The binder covers a patch of strands and loops on a lipocalin-like protein from an unclassified Marinobacter, where exposed hydrophobic side chains lie among charged ones. All structures and binding outcomes here are computed, and none has been measured.

Target: MTKFIFALTATLLLTACGSSNIEPFLGTWIEVKDNGYEQMTLTVTKDSSDKVNMLHDRIITKTNVTFLVSDEKLVDLRNDQTKFELDGDYLVTVDADPTRYQKK

Starting binder, an 89-residue helical minibinder: DIKEILERIVEELEEQDDLKESNNYLEILDIIDDVLIHFRQKDRRQLRRLQRRLDRIDREMPDNDPRARRIRRFVRRLQRIVRRLLRRL

At the start, the binder's first two helices flank the target loop running from R58 to T61, while their connecting loop meets target R78, N79, Q81 and K83. Replacements always refer to the binder, and each candidate is built from the current lead, initially this starting design.

## Candidate 1

E7→D + R56→Y weakens predicted binding. In the lead, binder E7 rests against target I60, and binder R56 grazes target A96 and D97. The candidate cannot be placed reliably on the target, so neither replacement can be singled out.

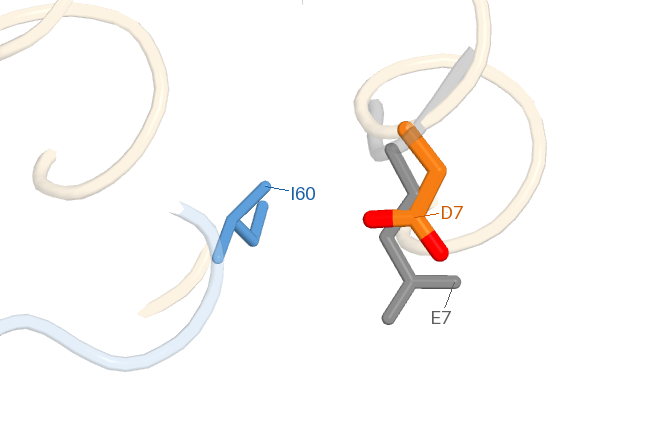
E7→D beside target I60, with the old side chain gray, the new one orange and target residues blue. Throughout, dashed lines are the polar contacts of just the one model drawn; only those that persist from model to model count as bonds in the text.

## Candidate 2

D30→A + R49→K is modelled as the weaker binder. Binder D30 lies against target M40 and forms a salt bridge with target R58, whereas binder R49 has no lasting contact. No reliable complex emerges, plausibly because alanine cannot pair with the arginine.

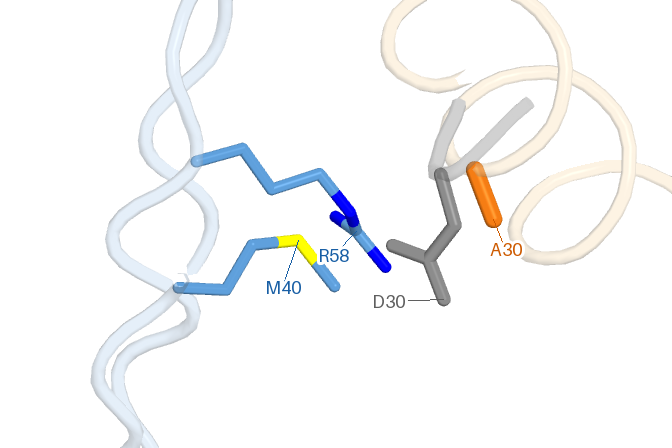
D30→A with target M40 and R58.

## Candidate 3

E21→P + Q41→H brings a large predicted gain and becomes the current lead. In the connecting loop, proline keeps the glutamate's packing on target R78 and backbone hydrogen bond to target N79. In helix 2, histidine still lies against target Y37 and adds a hydrogen bond to target E38. That bond or a stiffer loop could explain the gain, which comes despite binder E14 losing its bond to target T61 and binder D33 its packing on target I59.

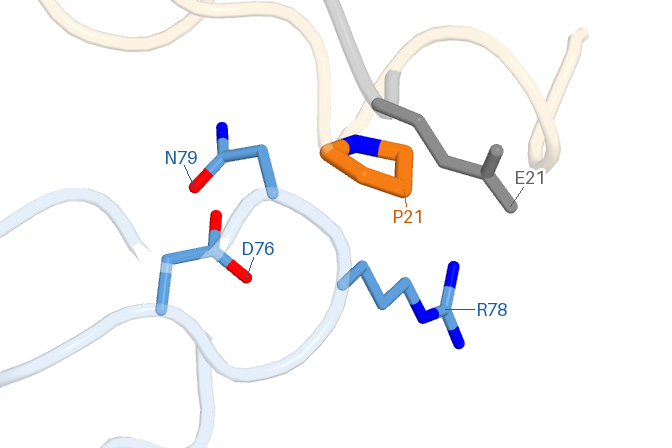
E21→P with target D76, R78 and N79.

## Candidate 4

L6→Q + R49→Q is a large predicted setback. Binder L6 packs against target I60, which glutamine only brushes, and the second replacement removes the salt bridge that binder R49 makes with target D97 in this lead. Binder K3 moves onto I60 as binder L36 leaves it. Poorer hydrophobic cover and the lost charge pair may both matter.

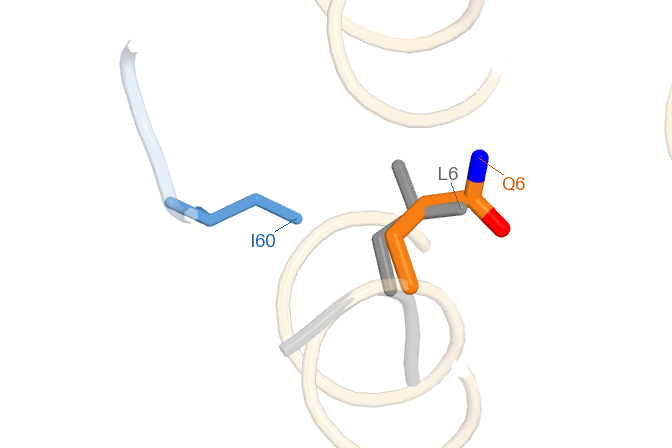
L6→Q beside target I60.

## Candidate 5

With Y25→A + I32→K, predicted binding is greatly diminished. Neither helix 2 residue does much at the interface: Y25 has no stable contact, and I32 just reaches target I60. The candidate has no dependable placement, perhaps because losing two large hydrophobic side chains disturbs the binder's own packing.

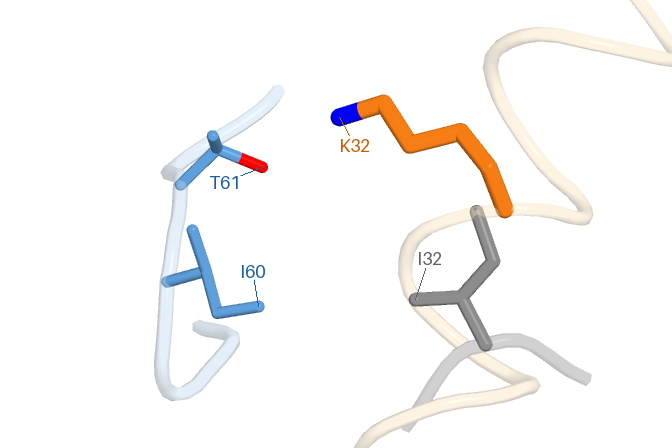
I32→K with target I60 and T61.

## Candidate 6

Y25→W + R40→M weakens computed binding. Binder position 25 makes no consistent contact with either ring, and methionine gives up the arginine's light touch on target I59. Binder D33 also loses its hydrogen bond to the I59 backbone, a possible indirect cause.

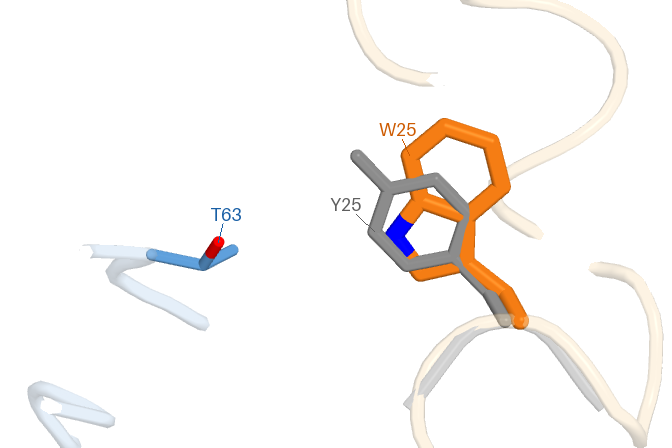
Y25→W near target T63.

## Candidate 7

R44→I gives a weaker predicted binder. Neither side chain at this helix 3 position holds a contact with the target, and binder K20 even gains a backbone hydrogen bond to target R78. The contacts do not explain the loss.

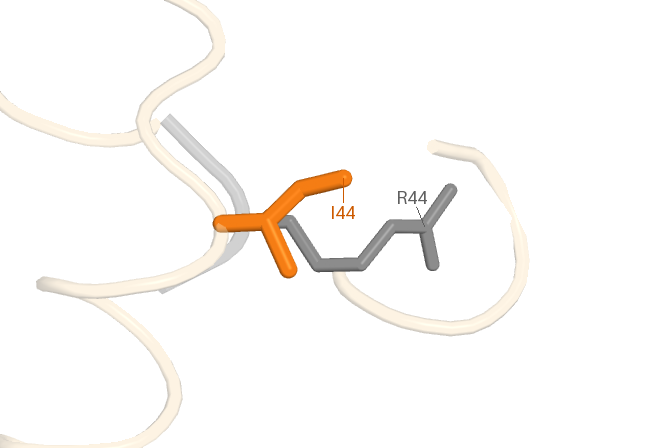
R44→I, with no target residue close enough to be drawn.

## Candidate 8

D33→W + H41→V produces a large loss in the model. In the lead, binder D33 packs on target R58 and I60 and hydrogen-bonds to target T61 and the backbone of I59 and I60, while binder H41 bonds to target E38. Neither new side chain could reproduce that polar network, which may be why no credible complex is found.

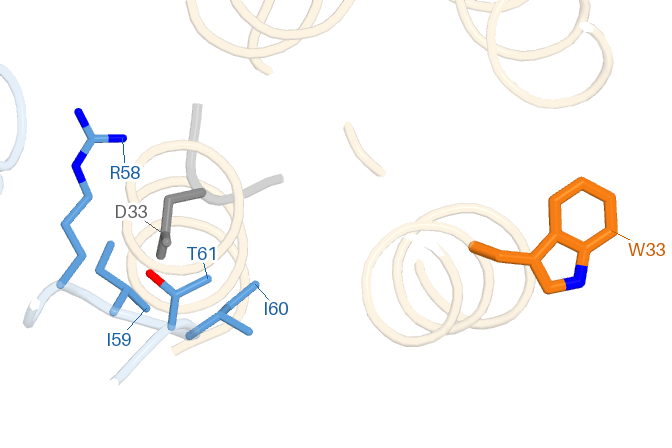
D33→W, laid onto the earlier design's pose, with target R58, I59, I60 and T61.

## Candidate 9

K20→R + H38→N is predicted to be essentially neutral, so the lead stays. In the binder's loop, arginine skims target T63 and R78, where lysine had no regular partner. Asparagine lies against target Y37 as histidine did, suggesting that this contact needs no ring.

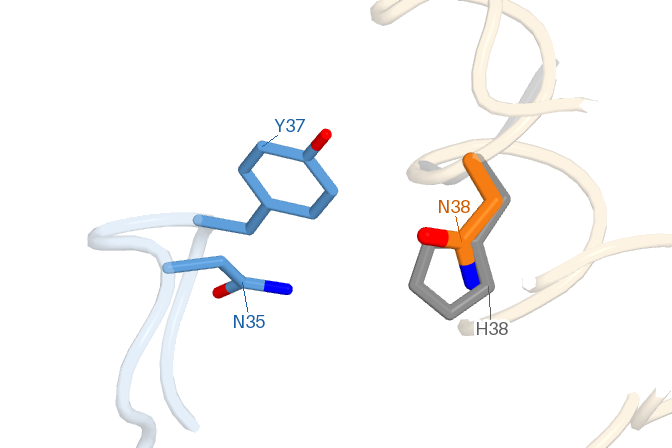
H38→N with target N35 and Y37.

## Candidate 10

With N24→D + D30→S, modelled binding is sharply diminished, and the binder's position becomes uncertain. Binder N24 has no persistent contact, and in this lead binder D30 only grazes target M40 and R58. A second failure on removing this acid suggests that charge near R58 helps, though both failures involve another replacement.

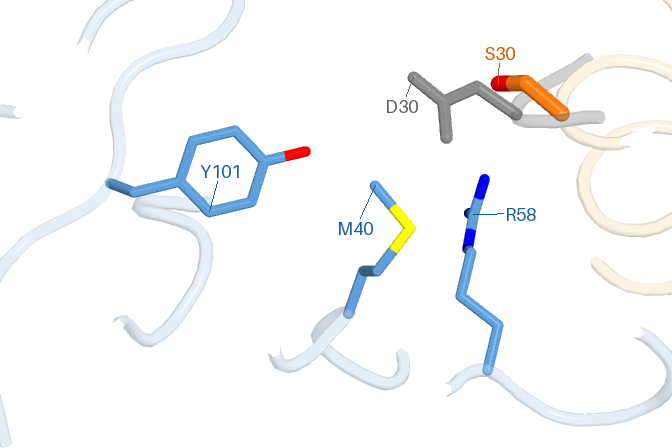
D30→S with target M40, R58 and Y101.

## Candidate 11

K20→E + L36→A strengthens predicted binding, and both replacements pass into the new lead. Glutamate forms a salt bridge and a backbone hydrogen bond with target R78, which lysine did not engage, while alanine preserves leucine's packing on target I60. Binder R40 also pairs with target E38, and binder D33 regains target I59. The charge reversal is an attractive explanation, but it is not tested alone.

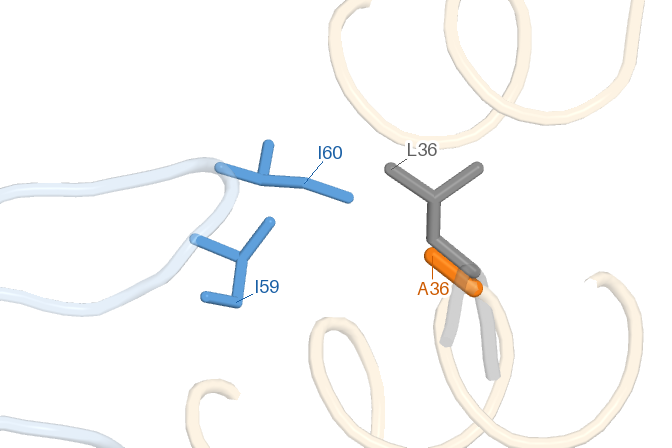
L36→A with target I59 and I60.

## Candidate 12

I32→V + R53→H is a far weaker binder in the model. Valine sits more firmly on target I60 than isoleucine did, but histidine loses the arginine's contact with target D97. Binder L29 and D33 gain contacts with target T61 while losing packing on target R58 and I59, respectively. That shift, or the loss of positive charge beside an acidic loop, may be responsible.

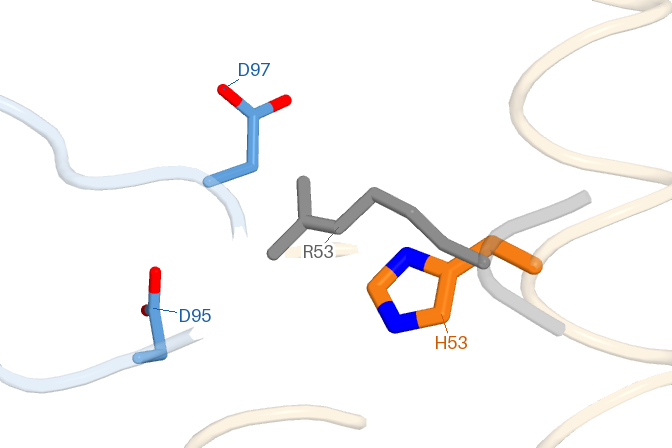
R53→H with target D95 and D97.

## Candidate 13

E20→D + L26→A brings a large predicted loss. The shorter acid loses both links to target R78, and alanine leaves target V65, merely brushing target R58. Binder N23 also loses its packing on target Q81 and cedes its backbone bond with target K83 to binder S22. Side-chain reach probably matters at one or both positions, and a new salt bridge from binder R53 to target D97 does not compensate.

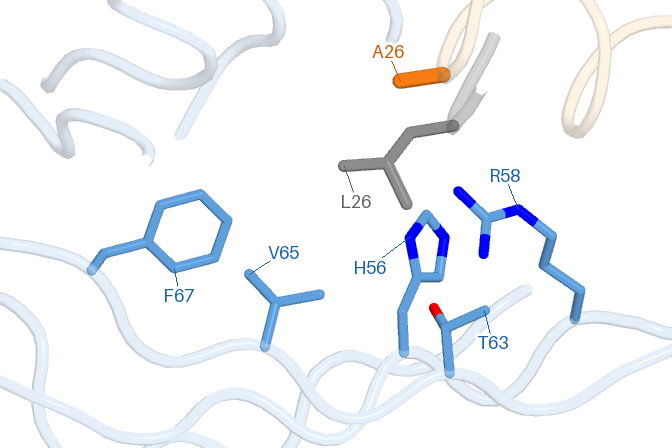
L26→A with target H56, R58, T63, V65 and F67.

## Candidate 14

E7→A is a predicted improvement and is carried forward. Alanine touches target I60 less than glutamate did, while binder L29 gains packing on target T61. A small, uncharged, helix-favoring residue may let the helices settle better around this loop, an advantage the earlier aspartate would not offer.

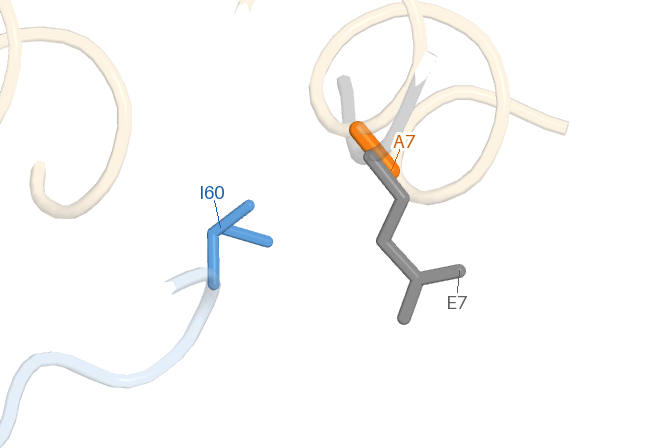
E7→A beside target I60.

## Candidate 15

With E14→K, predicted binding falls steeply. In the current lead, this helix 1 glutamate again hydrogen-bonds to target T61, whereas lysine only grazes target K62. Binder L6 and D33 gain packing on target I60, yet exchanging a hydrogen-bond acceptor for a positive charge beside another lysine apparently costs more.

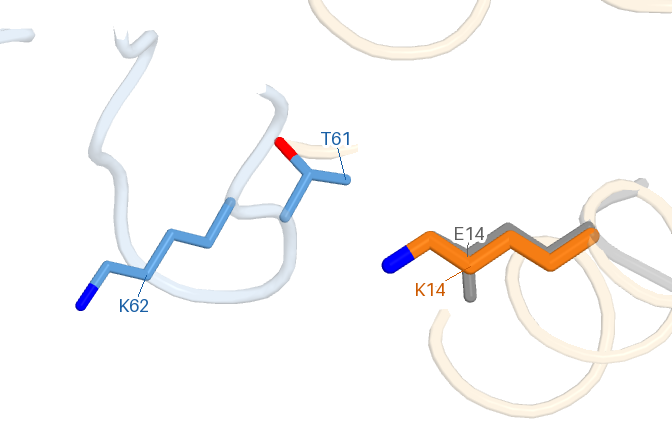
E14→K with target T61 and K62.

## Candidate 16

L26→Q + D33→Y greatly weakens modelled binding. Glutamine abandons target V65 and just reaches target H56 and R58. Tyrosine packs on target M40, R58 and I59 and bonds to target K33 and the E38 backbone, but loses the aspartate's bonds to the backbone of target I59 and I60. Binder V10, E14 and N23 lose contacts too, so the ring's new partners seem a poor exchange.

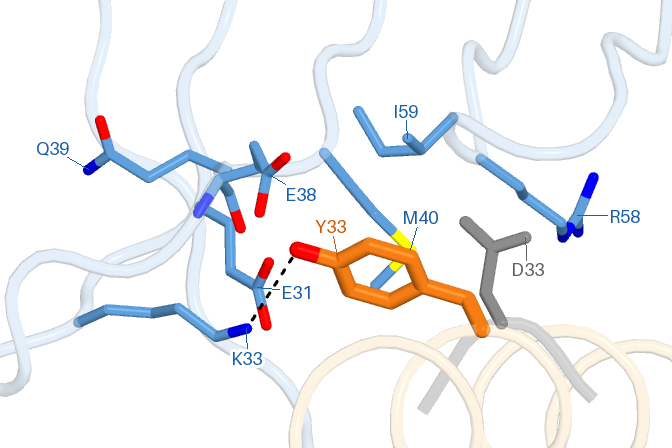
D33→Y with target K33, E38, M40, R58 and I59.

## Candidate 17

D33→Y + V75→L is predicted to bind much more weakly. Binder position 75, in helix 4, has no sustained contact either way. Tyrosine again loses the backbone bonds, now lying against target R58 and T63. The binder shifts, with its V10 and E14 releasing target I60 and T61 and its N23 and L26 gaining packing on the target's R78–N79 loop. Tyrosine is the likelier cause, though it is never tested alone.

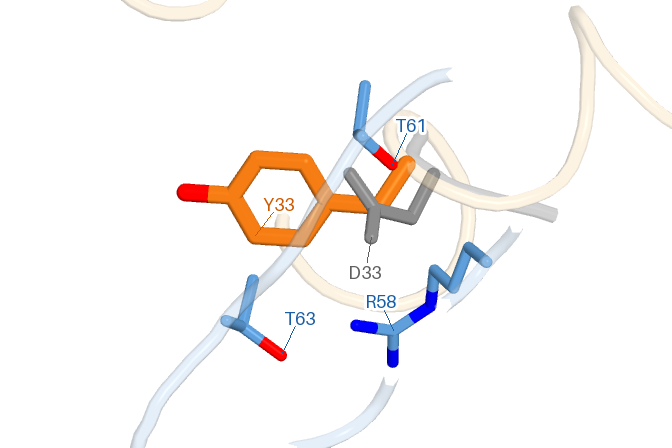
D33→Y, with the old binder laid onto the new pose, beside target R58, T61 and T63.

## What the target wants

The best design is candidate 14, carrying E7→A + K20→E + E21→P + L36→A + Q41→H. It is predicted to bind far better than the start, with a confidently modelled interface.

Final binder: DIKEILARIVEELEEQDDLEPSNNYLEILDIIDDVAIHFRHKDRRQLRRLQRRLDRIDREMPDNDPRARRIRRFVRRLQRIVRRLLRRL

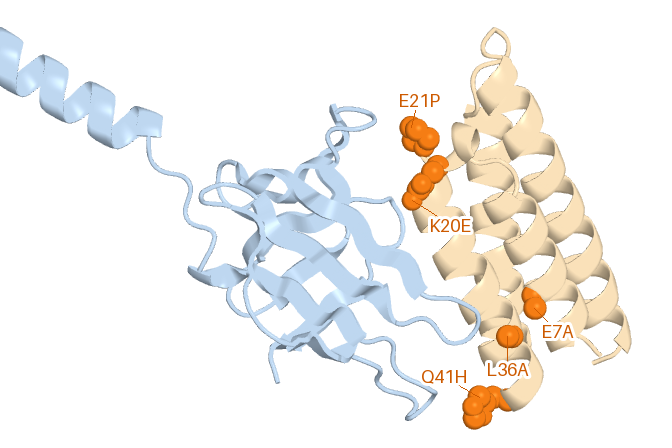
The final complex, with the target pale blue, the binder pale orange and side chains that differ from the start as orange spheres.

The predictions favor a close fit around the target's R58–T61 loop: binder D33 bonding to its backbone, D30 pairing with R58, E14 bonding to T61, and hydrophobic V10, L29 and I32 packing against it. Alanine suffices at binder positions 7 and 36.

On one side, the models favor leucine at binder position 26 against target V65, with P21 and N23 making backbone bonds to target N79 and K83. Binder E20 may help near target R78, although its salt bridge does not persist in the final model. On the other side, binder H41 packs on target Y37 and joins binder R40 in engaging target E38, while binder R49, R53 and R56 complement target D95 and D97.

The predictions disfavor aromatic bulk at binder position 33, lysine at 14, small or polar residues at 26, and loss of the acid at 30 or the helix 3 arginines. Of these, only the replacements at 14 and 44 are tested alone, so the rest remain inferences from pairs.